# Side-chain substitutions in a minibinder against a DUF35 protein

The target is a bacterial DUF35 domain-containing protein.

Target sequence: MSNAKAELKPDREYFPASRPWKEENGEVRLIGMRCAVCGTHAFPAKDICHECGDEKGVEPALLSPTGTLYSFSEVHAKMKGFPSPYVVGYVDLENNVRVFGQVEHTAAELKVDEPVRIVLGPVKSNADGVPVISYKFRKR

Starting binder sequence: GEEEQDMFLARMYYDIIRYLGVDIEEFEFDPESREQMIKALKNAIKYEKDPEVLEIYKKILEKLLQ

The predicted pose of the binder on its target:
């Protein structure tokens, strides 16, 4: 096995592969966009502002690391690699941008308007059983 | 009403596919959830105007009807 050490499999995968976040001093911020024309924010980043249609003023932006839980749901449908059930939610970040993602915690532990922060953590396993890391929401 | 709940449910599964990286072919619904989702998608397709969202709704519905 000694020469096989160069064939070590990665112990994690990331989704999206672009890793649209910045991790600094234990804080995670999503990388979205801001429209310089109307000031709206969005995640994921897009080439065109959804609010005013401007293309030239759209630029990358670090979003607030915190927000409030607008709504959440327990998903019982089984999907390969996902724990079942799991919780998803819509979170209003303090940039006035609504972001969809997995929520840590059971539905019984959550309530609407719960303060949350963005973290990185496993969201599923891939076909090789390797954890897939992405952004998630955690209660503050 | 009931159609509003159907629109929300359909959009949630669109968001799961789009933003959680789920392959449509990997969904597995229990029979009750399958029927609920079929109903929701049929109603959401009636009202959705965005062709990209419509395309995904139709793909999910096709998978569920197989």
């Amino acid at each position: 096995m000694s020469n096989a050490k160069a064939e070590l499999k990665p112990d994690r995968e990331y989704f999206p592969a672009s890793r649209p976040w910045k991790e600094e001093n234990g804080e995670v911020r999503l990388i979205g966009m801001r429209c310089a024309v109307c000031g709206t924010h969005a995640f994921p980043a897009k080439d065109i502002c959804h609010e005013c249609g401007d293309e030239k003023g759209v630029e990358p932006a670090l979003l607030s690391p915190t927000g409030t839980l607008y709504s959440f749901s327990e998903v019982h449908a089984k999907m390969k690699g996902f724990p079942s059930p799991y919780v998803v939610g819509y979170v209003d970040l303090e940039n006035n941008v609504r972001v969809f993602g997995q929520v840590e915690h059971t539905a019984a532990e959550l309530k609407v308007d719960e303060p949350v922060r963005i973290v990185l953590g496993p969201v599923k396993s891939n076909a090789d059983g390797v954890p897939v890391i992405s952004y998630k929401f955690r209660k503050r | 009403g009931e159609e509003e709940q159907d629109m929300f449910l359909a959009r949630m599964y669109y968001d799961i596919i789009r933003y959680l990286g789920v392959d449509i072919e990997e969904f597995e619904f229990d029979p009750e959830s399958r029927e609920q989702m079929i109903k929701a998608l049929k109603n959401a397709i009636k009202y959705e105007k965005d062709p990209e969202v419509l395309e995904i709704y139709k793909k999910i519905l096709e998978k569920l009807l197989q």

All structures and outcomes described here are computed predictions, and none has been measured experimentally.

## Step 1: Glu26Asp

Glu26Asp leaves predicted binding about the same. This binder loop residue rests against target Lys80 before and after the substitution. Aspartate is shorter but keeps the negative charge, so either acid appears to suit the lysine. The starting design remains the current lead.

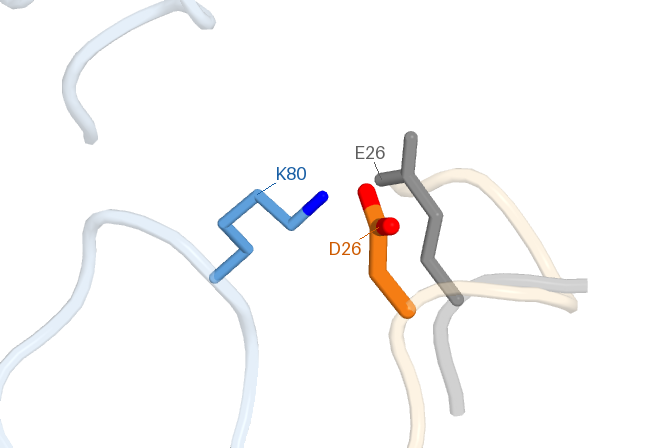
Glu26Asp beside target Lys80, with the old side chain in gray, the new one in orange and the target in blue. Throughout, dashed lines are the polar contacts of just the one model drawn; a bond that most other predictions lack is treated as absent in the text.

## Step 2: Ile24Val

Ile24Val is expected neither to help nor to hurt, and is set aside. Neither side chain makes lasting contact with the target from this loop position, which probably explains why losing a carbon matters so little.

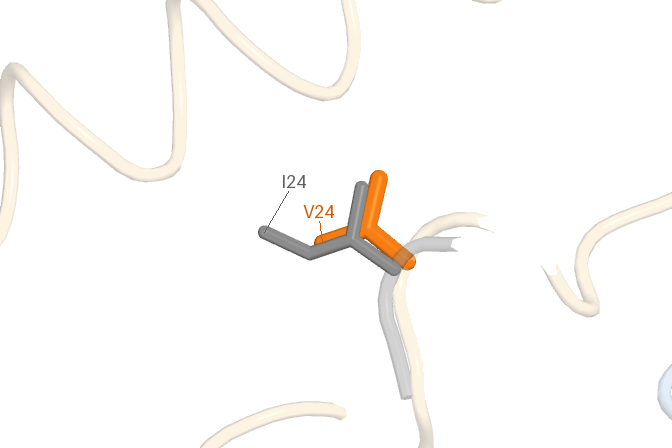
Ile24Val, with no target residue near enough to be drawn.

## Step 3: Ile16Gly

With Ile16Gly, predicted binding is far weaker. Ile16, in the binder's first helix, nestles against the nonpolar side chains of target Val75, Met79 and Phe100. Glycine has no side chain to offer them and also tends to destabilize helices. Either effect could contribute, but the variant cannot be placed reliably on the target. Isoleucine stays.

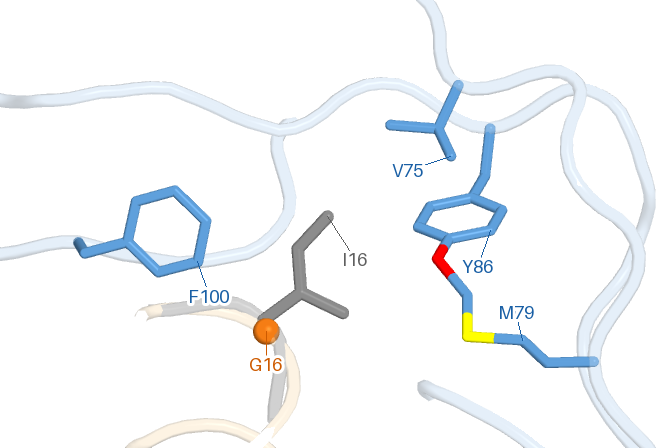
Ile16Gly overlaid on the earlier design's pose, with target Val75, Met79, Tyr86 and Phe100.

## Step 4: Ile16Ala

Ile16Ala is expected to hurt, and is not kept. Its position on the target is again uncertain. Because alanine favors helices, the loss suggests that nonpolar bulk itself matters: a methyl group is probably too small to span target Val75, Met79 and Phe100.

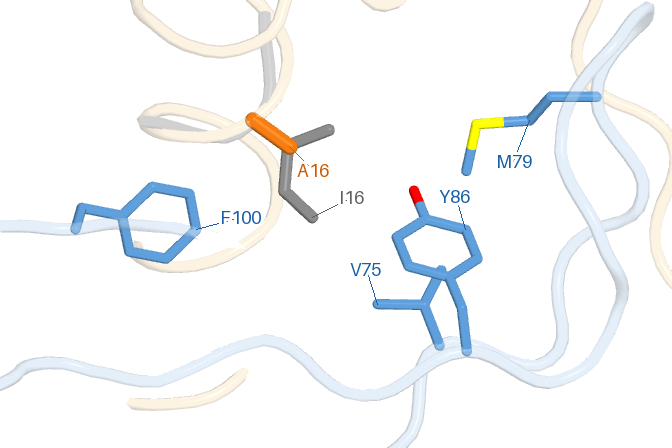
Ile16Ala among target Val75, Met79, Tyr86 and Phe100.

## Step 5: Tyr19Glu

Tyr19Glu makes little difference to predicted binding, so the current lead stands. In the first helix, tyrosine lies against target Pro44 and Phe100, whereas glutamate only grazes these and Phe15. Binder Val22 also loses its packing with target Phe82, as does binder Glu28 with target Lys78. The contacts do not explain why these losses are tolerated.

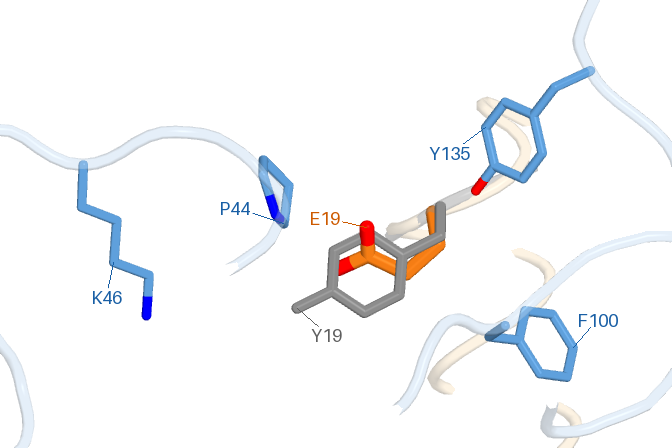
Tyr19Glu with target Pro44, Lys46, Phe100 and Tyr135.

## Step 6: Leu20Tyr

Predicted binding is stronger with Leu20Tyr, and this variant becomes the current lead. At the end of the first helix, leucine touches target Phe100 and Gly101. Tyrosine instead reaches target Phe15, Phe82 and Val123 and hydrogen-bonds to the backbone of Gln102. An aromatic ring with a polar tip plausibly suits this mix of nonpolar side chains and accessible backbone.

Nearby, binder Tyr19 trades target Pro44 for Tyr135, and binder Gly21 gives up its backbone hydrogen bond to target Lys124.

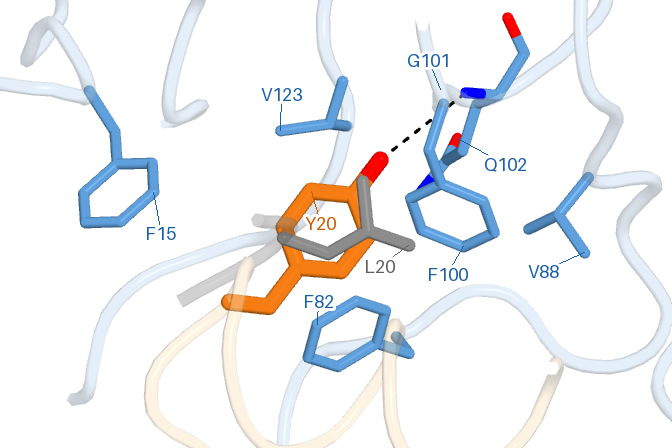
Leu20Tyr with target Phe15, Phe82, Val88, Phe100, Gly101, Gln102 and Val123.

## Step 7: Phe27Ile

Phe27Ile is expected to help, and joins Tyr20 in the current lead. Both side chains lean on target Met79 from the binder's loop. The gains appear in the first helix, where binder Tyr13 now meets target Met79 and binder Ile16 meets target Val88. The smaller, branched residue may let the helix settle more closely.

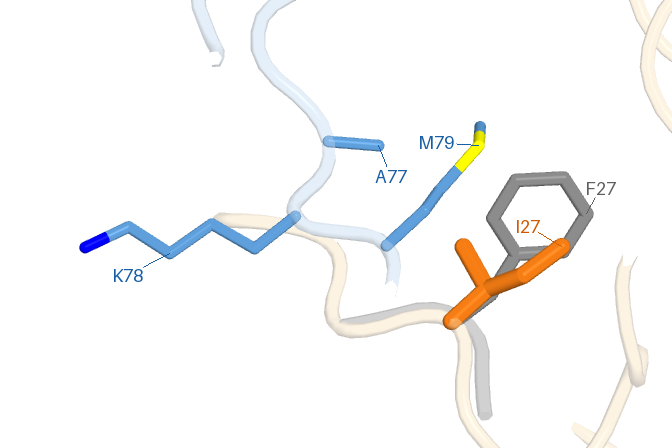
Phe27Ile beside target Ala77, Lys78 and Met79.

## Step 8: Glu28Gly

Glu28Gly is neutral in the prediction and is not carried forward. The backbone of this loop residue hydrogen-bonds to the backbone of target Lys78. Glycine preserves that bond, which suggests that the glutamate side chain contributes little.

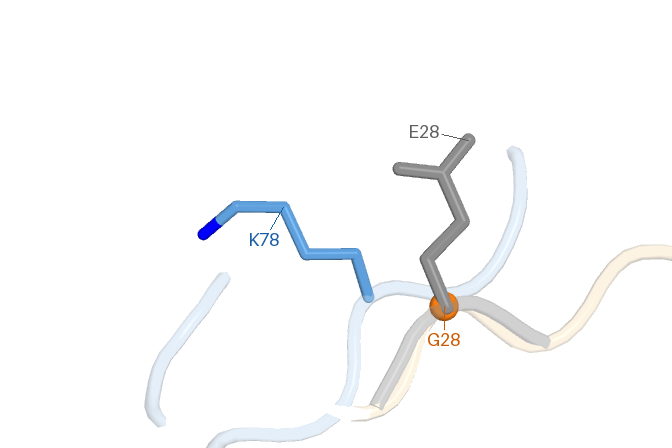
Glu28Gly next to target Lys78.

## Step 9: Ile16Tyr

Ile16Tyr makes predicted binding far weaker. In the current lead, isoleucine fits among target Val75, Met79, Val88 and Phe100, while the tyrosine variant has no dependable modelled arrangement. Taken with glycine and alanine, this suggests a site that needs filling but cannot accept a long ring with a polar end. Isoleucine is retained.

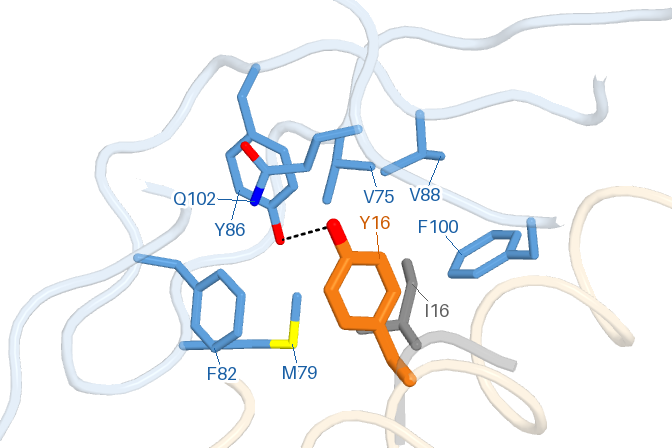
Ile16Tyr among target Val75, Met79, Phe82, Tyr86, Val88, Phe100 and Gln102.

## Step 10: Phe29Arg

Phe29Arg is expected to hurt severely, and is discarded. Phenylalanine in the binder's loop covers target Ala77, whereas the charged, flexible arginine finds no stable partner. Binder Ser33 now touches that alanine, and binder Phe8 loses contact with target Tyr90. Such a distant change hints that the ring at position 29 helps orient the whole binder.

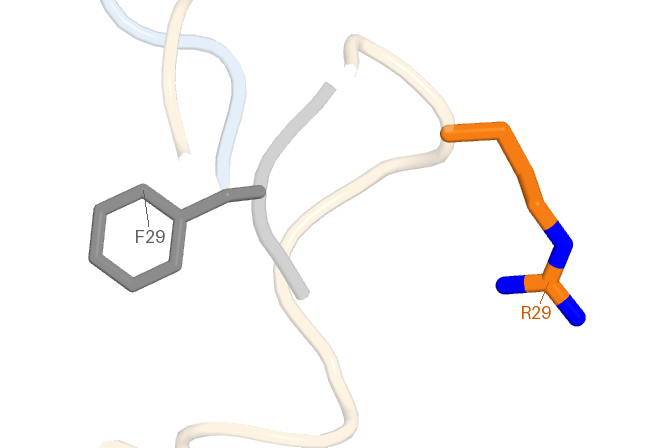
Phe29Arg, with the old binder overlaid on the new pose and no target residue close enough to draw.

## Step 11: Phe8Met

Phe8Met gives stronger predicted binding and enters the current lead. From the first helix, phenylalanine contacts the target strand residues Ser71 and Tyr90; methionine keeps these and adds Tyr70. Binder Met12 also gains packing with target Ser71 and Phe100 and a backbone hydrogen bond to Tyr90. A flexible chain may follow this surface better than a rigid ring.

In exchange, binder Ile16 parts from target Val75, binder Tyr19 parts from target Phe100, and binder Tyr20 loses its hydrogen bond to target Gln102.

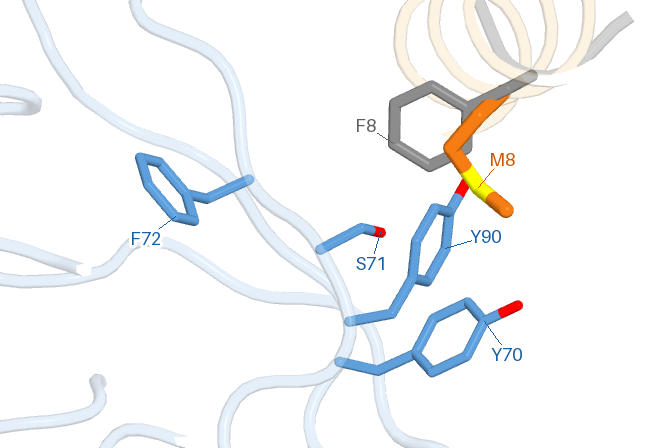
Phe8Met with target Tyr70, Ser71, Phe72 and Tyr90.

## Step 12: Ile16Ala

Made in the current lead, Ile16Ala again yields weaker predicted binding and is dropped. Isoleucine touches target Met79, Val88 and Phe100, but alanine reaches only Phe100, and binder Met12 loses its backbone hydrogen bond to target Tyr90.

Binder Tyr13 gains contact with target Val75 and a hydrogen bond to the His76 backbone, while binder Tyr19 regains target Phe100. These adjustments apparently cannot replace the missing nonpolar bulk.

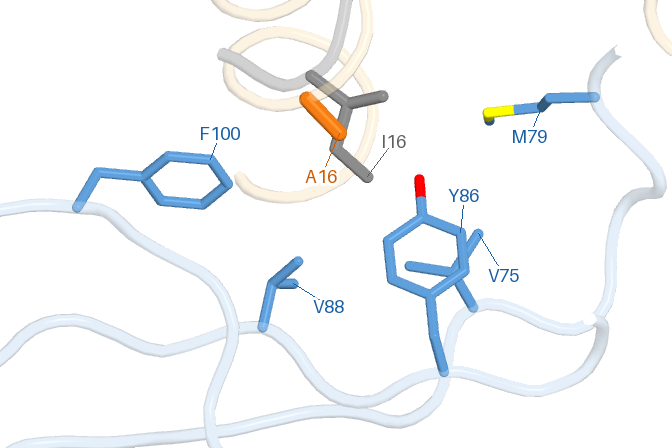
Ile16Ala with target Val75, Met79, Tyr86, Val88 and Phe100.

## Step 13: Tyr19Met

After Tyr19Met, predicted binding is essentially unchanged, and tyrosine stays. Its ring sits against target Phe15 and Tyr135, with a hydrogen bond to the latter. Methionine keeps the packing, loses the bond and adds target Phe100. Since glutamate is also tolerated in step 5, this position seems undemanding.

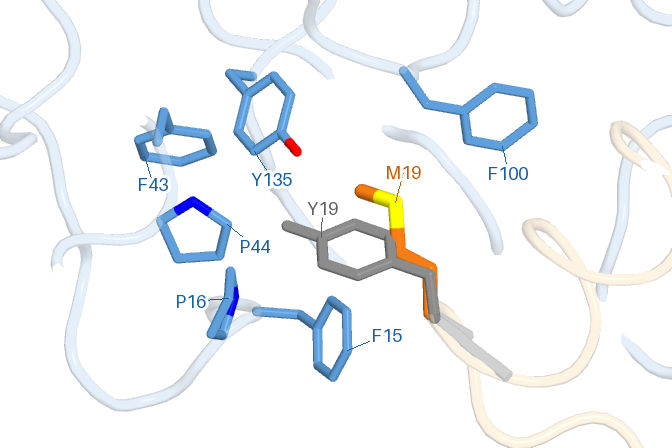
Tyr19Met with target Phe15, Pro16, Phe43, Pro44, Phe100 and Tyr135.

## Step 14: Tyr13Ile

Tyr13Ile is expected to hurt, so the current lead holds. Tyrosine extends from the first helix to the target loop residues Ala77 and Met79, while isoleucine merely brushes Met79, probably for lack of reach. Binder Met12 also loses its contact with target Phe100 and its backbone hydrogen bond to Tyr90, although binder Tyr19 picks up Phe100.

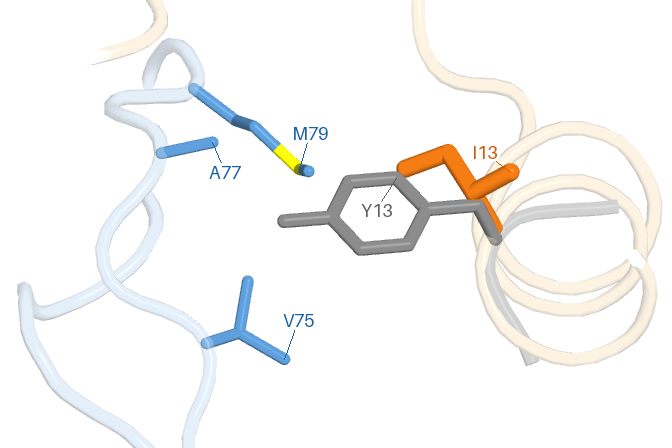
Tyr13Ile beside target Val75, Ala77 and Met79.

## Step 15: Glu26Asp

Glu26Asp once more has no appreciable predicted effect and is not adopted. Glutamate now only skims target Lys78, and aspartate lightly touches target Lys78 and Met79. The length of the acid seems unimportant at this edge of the interface.

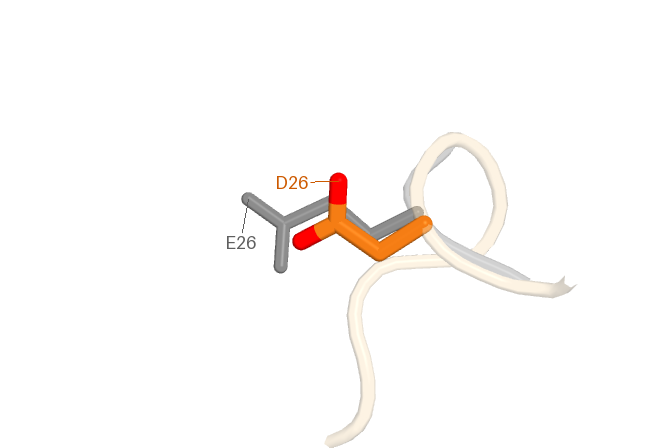
Glu26Asp, with no target residue within drawing distance.

## Step 16: Glu4His

Predicted binding holds level with Glu4His, and glutamate is kept. Early in the first helix, it has no persistent target contact. Histidine makes glancing contact with target Tyr70, while binder Met12 loses target Phe100. These changes may be minor or may offset each other.

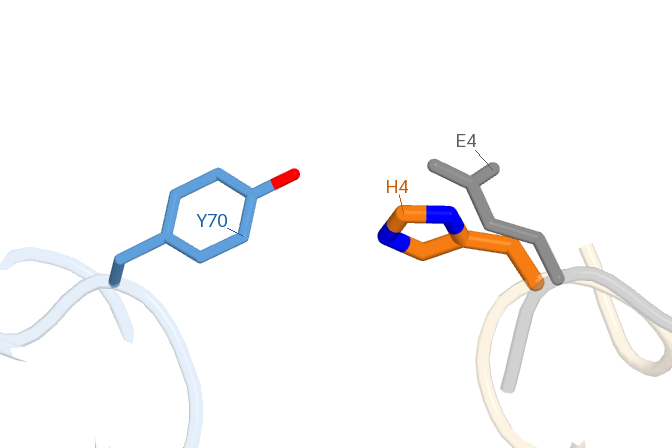
Glu4His near target Tyr70.

## The resulting design

The best design overall combines Phe8Met, Leu20Tyr and Phe27Ile. Its interface is modelled with confidence, and its predicted binding is far stronger than that of the starting binder.

Final binder sequence: GEEEQDMMLARMYYDIIRYYGVDIEEIEFDPESREQMIKALKNAIKYEKDPEVLEIYKKILEKLLQ

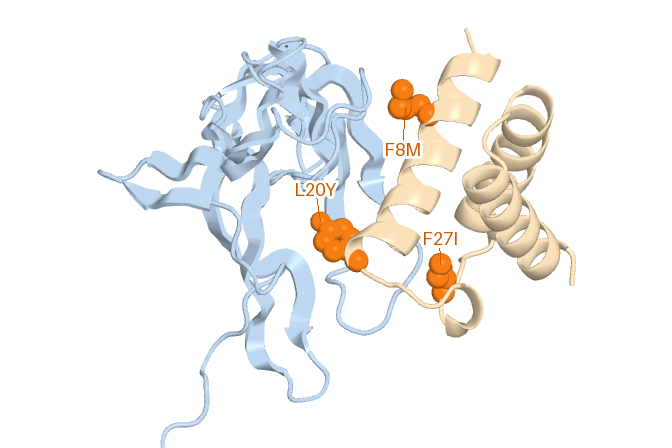
The final complex, with the target in pale blue, the binder in pale orange and the side chains that differ from the start as orange spheres.

## What this target wants from a binder

The predictions favor a largely nonpolar helix face with side chains sized to each site. Binder position 16 prefers isoleucine against target Met79, Val88 and Phe100. Position 8 favors flexible methionine beside target Tyr70, Ser71 and Tyr90. Tyrosine suits position 13, reaching target Ala77 and Met79, and position 20, meeting target Phe15 and Phe82. Binder Met12 packs broadly across the target's strands and binder Asp15 hydrogen-bonds to target Tyr90, though neither is tested by substitution.

In the binder's loop, the predictions favor compact isoleucine at 27 against target Met79 and phenylalanine at 29 over target Ala77, while position 28 engages target Lys78 through its backbone. Binder positions 4, 19, 24, 26 and 28 tolerate the substitutions tried without gaining from them. The changes to avoid, all expected to weaken binding, are glycine, alanine or tyrosine at 16, isoleucine at 13 and arginine at 29.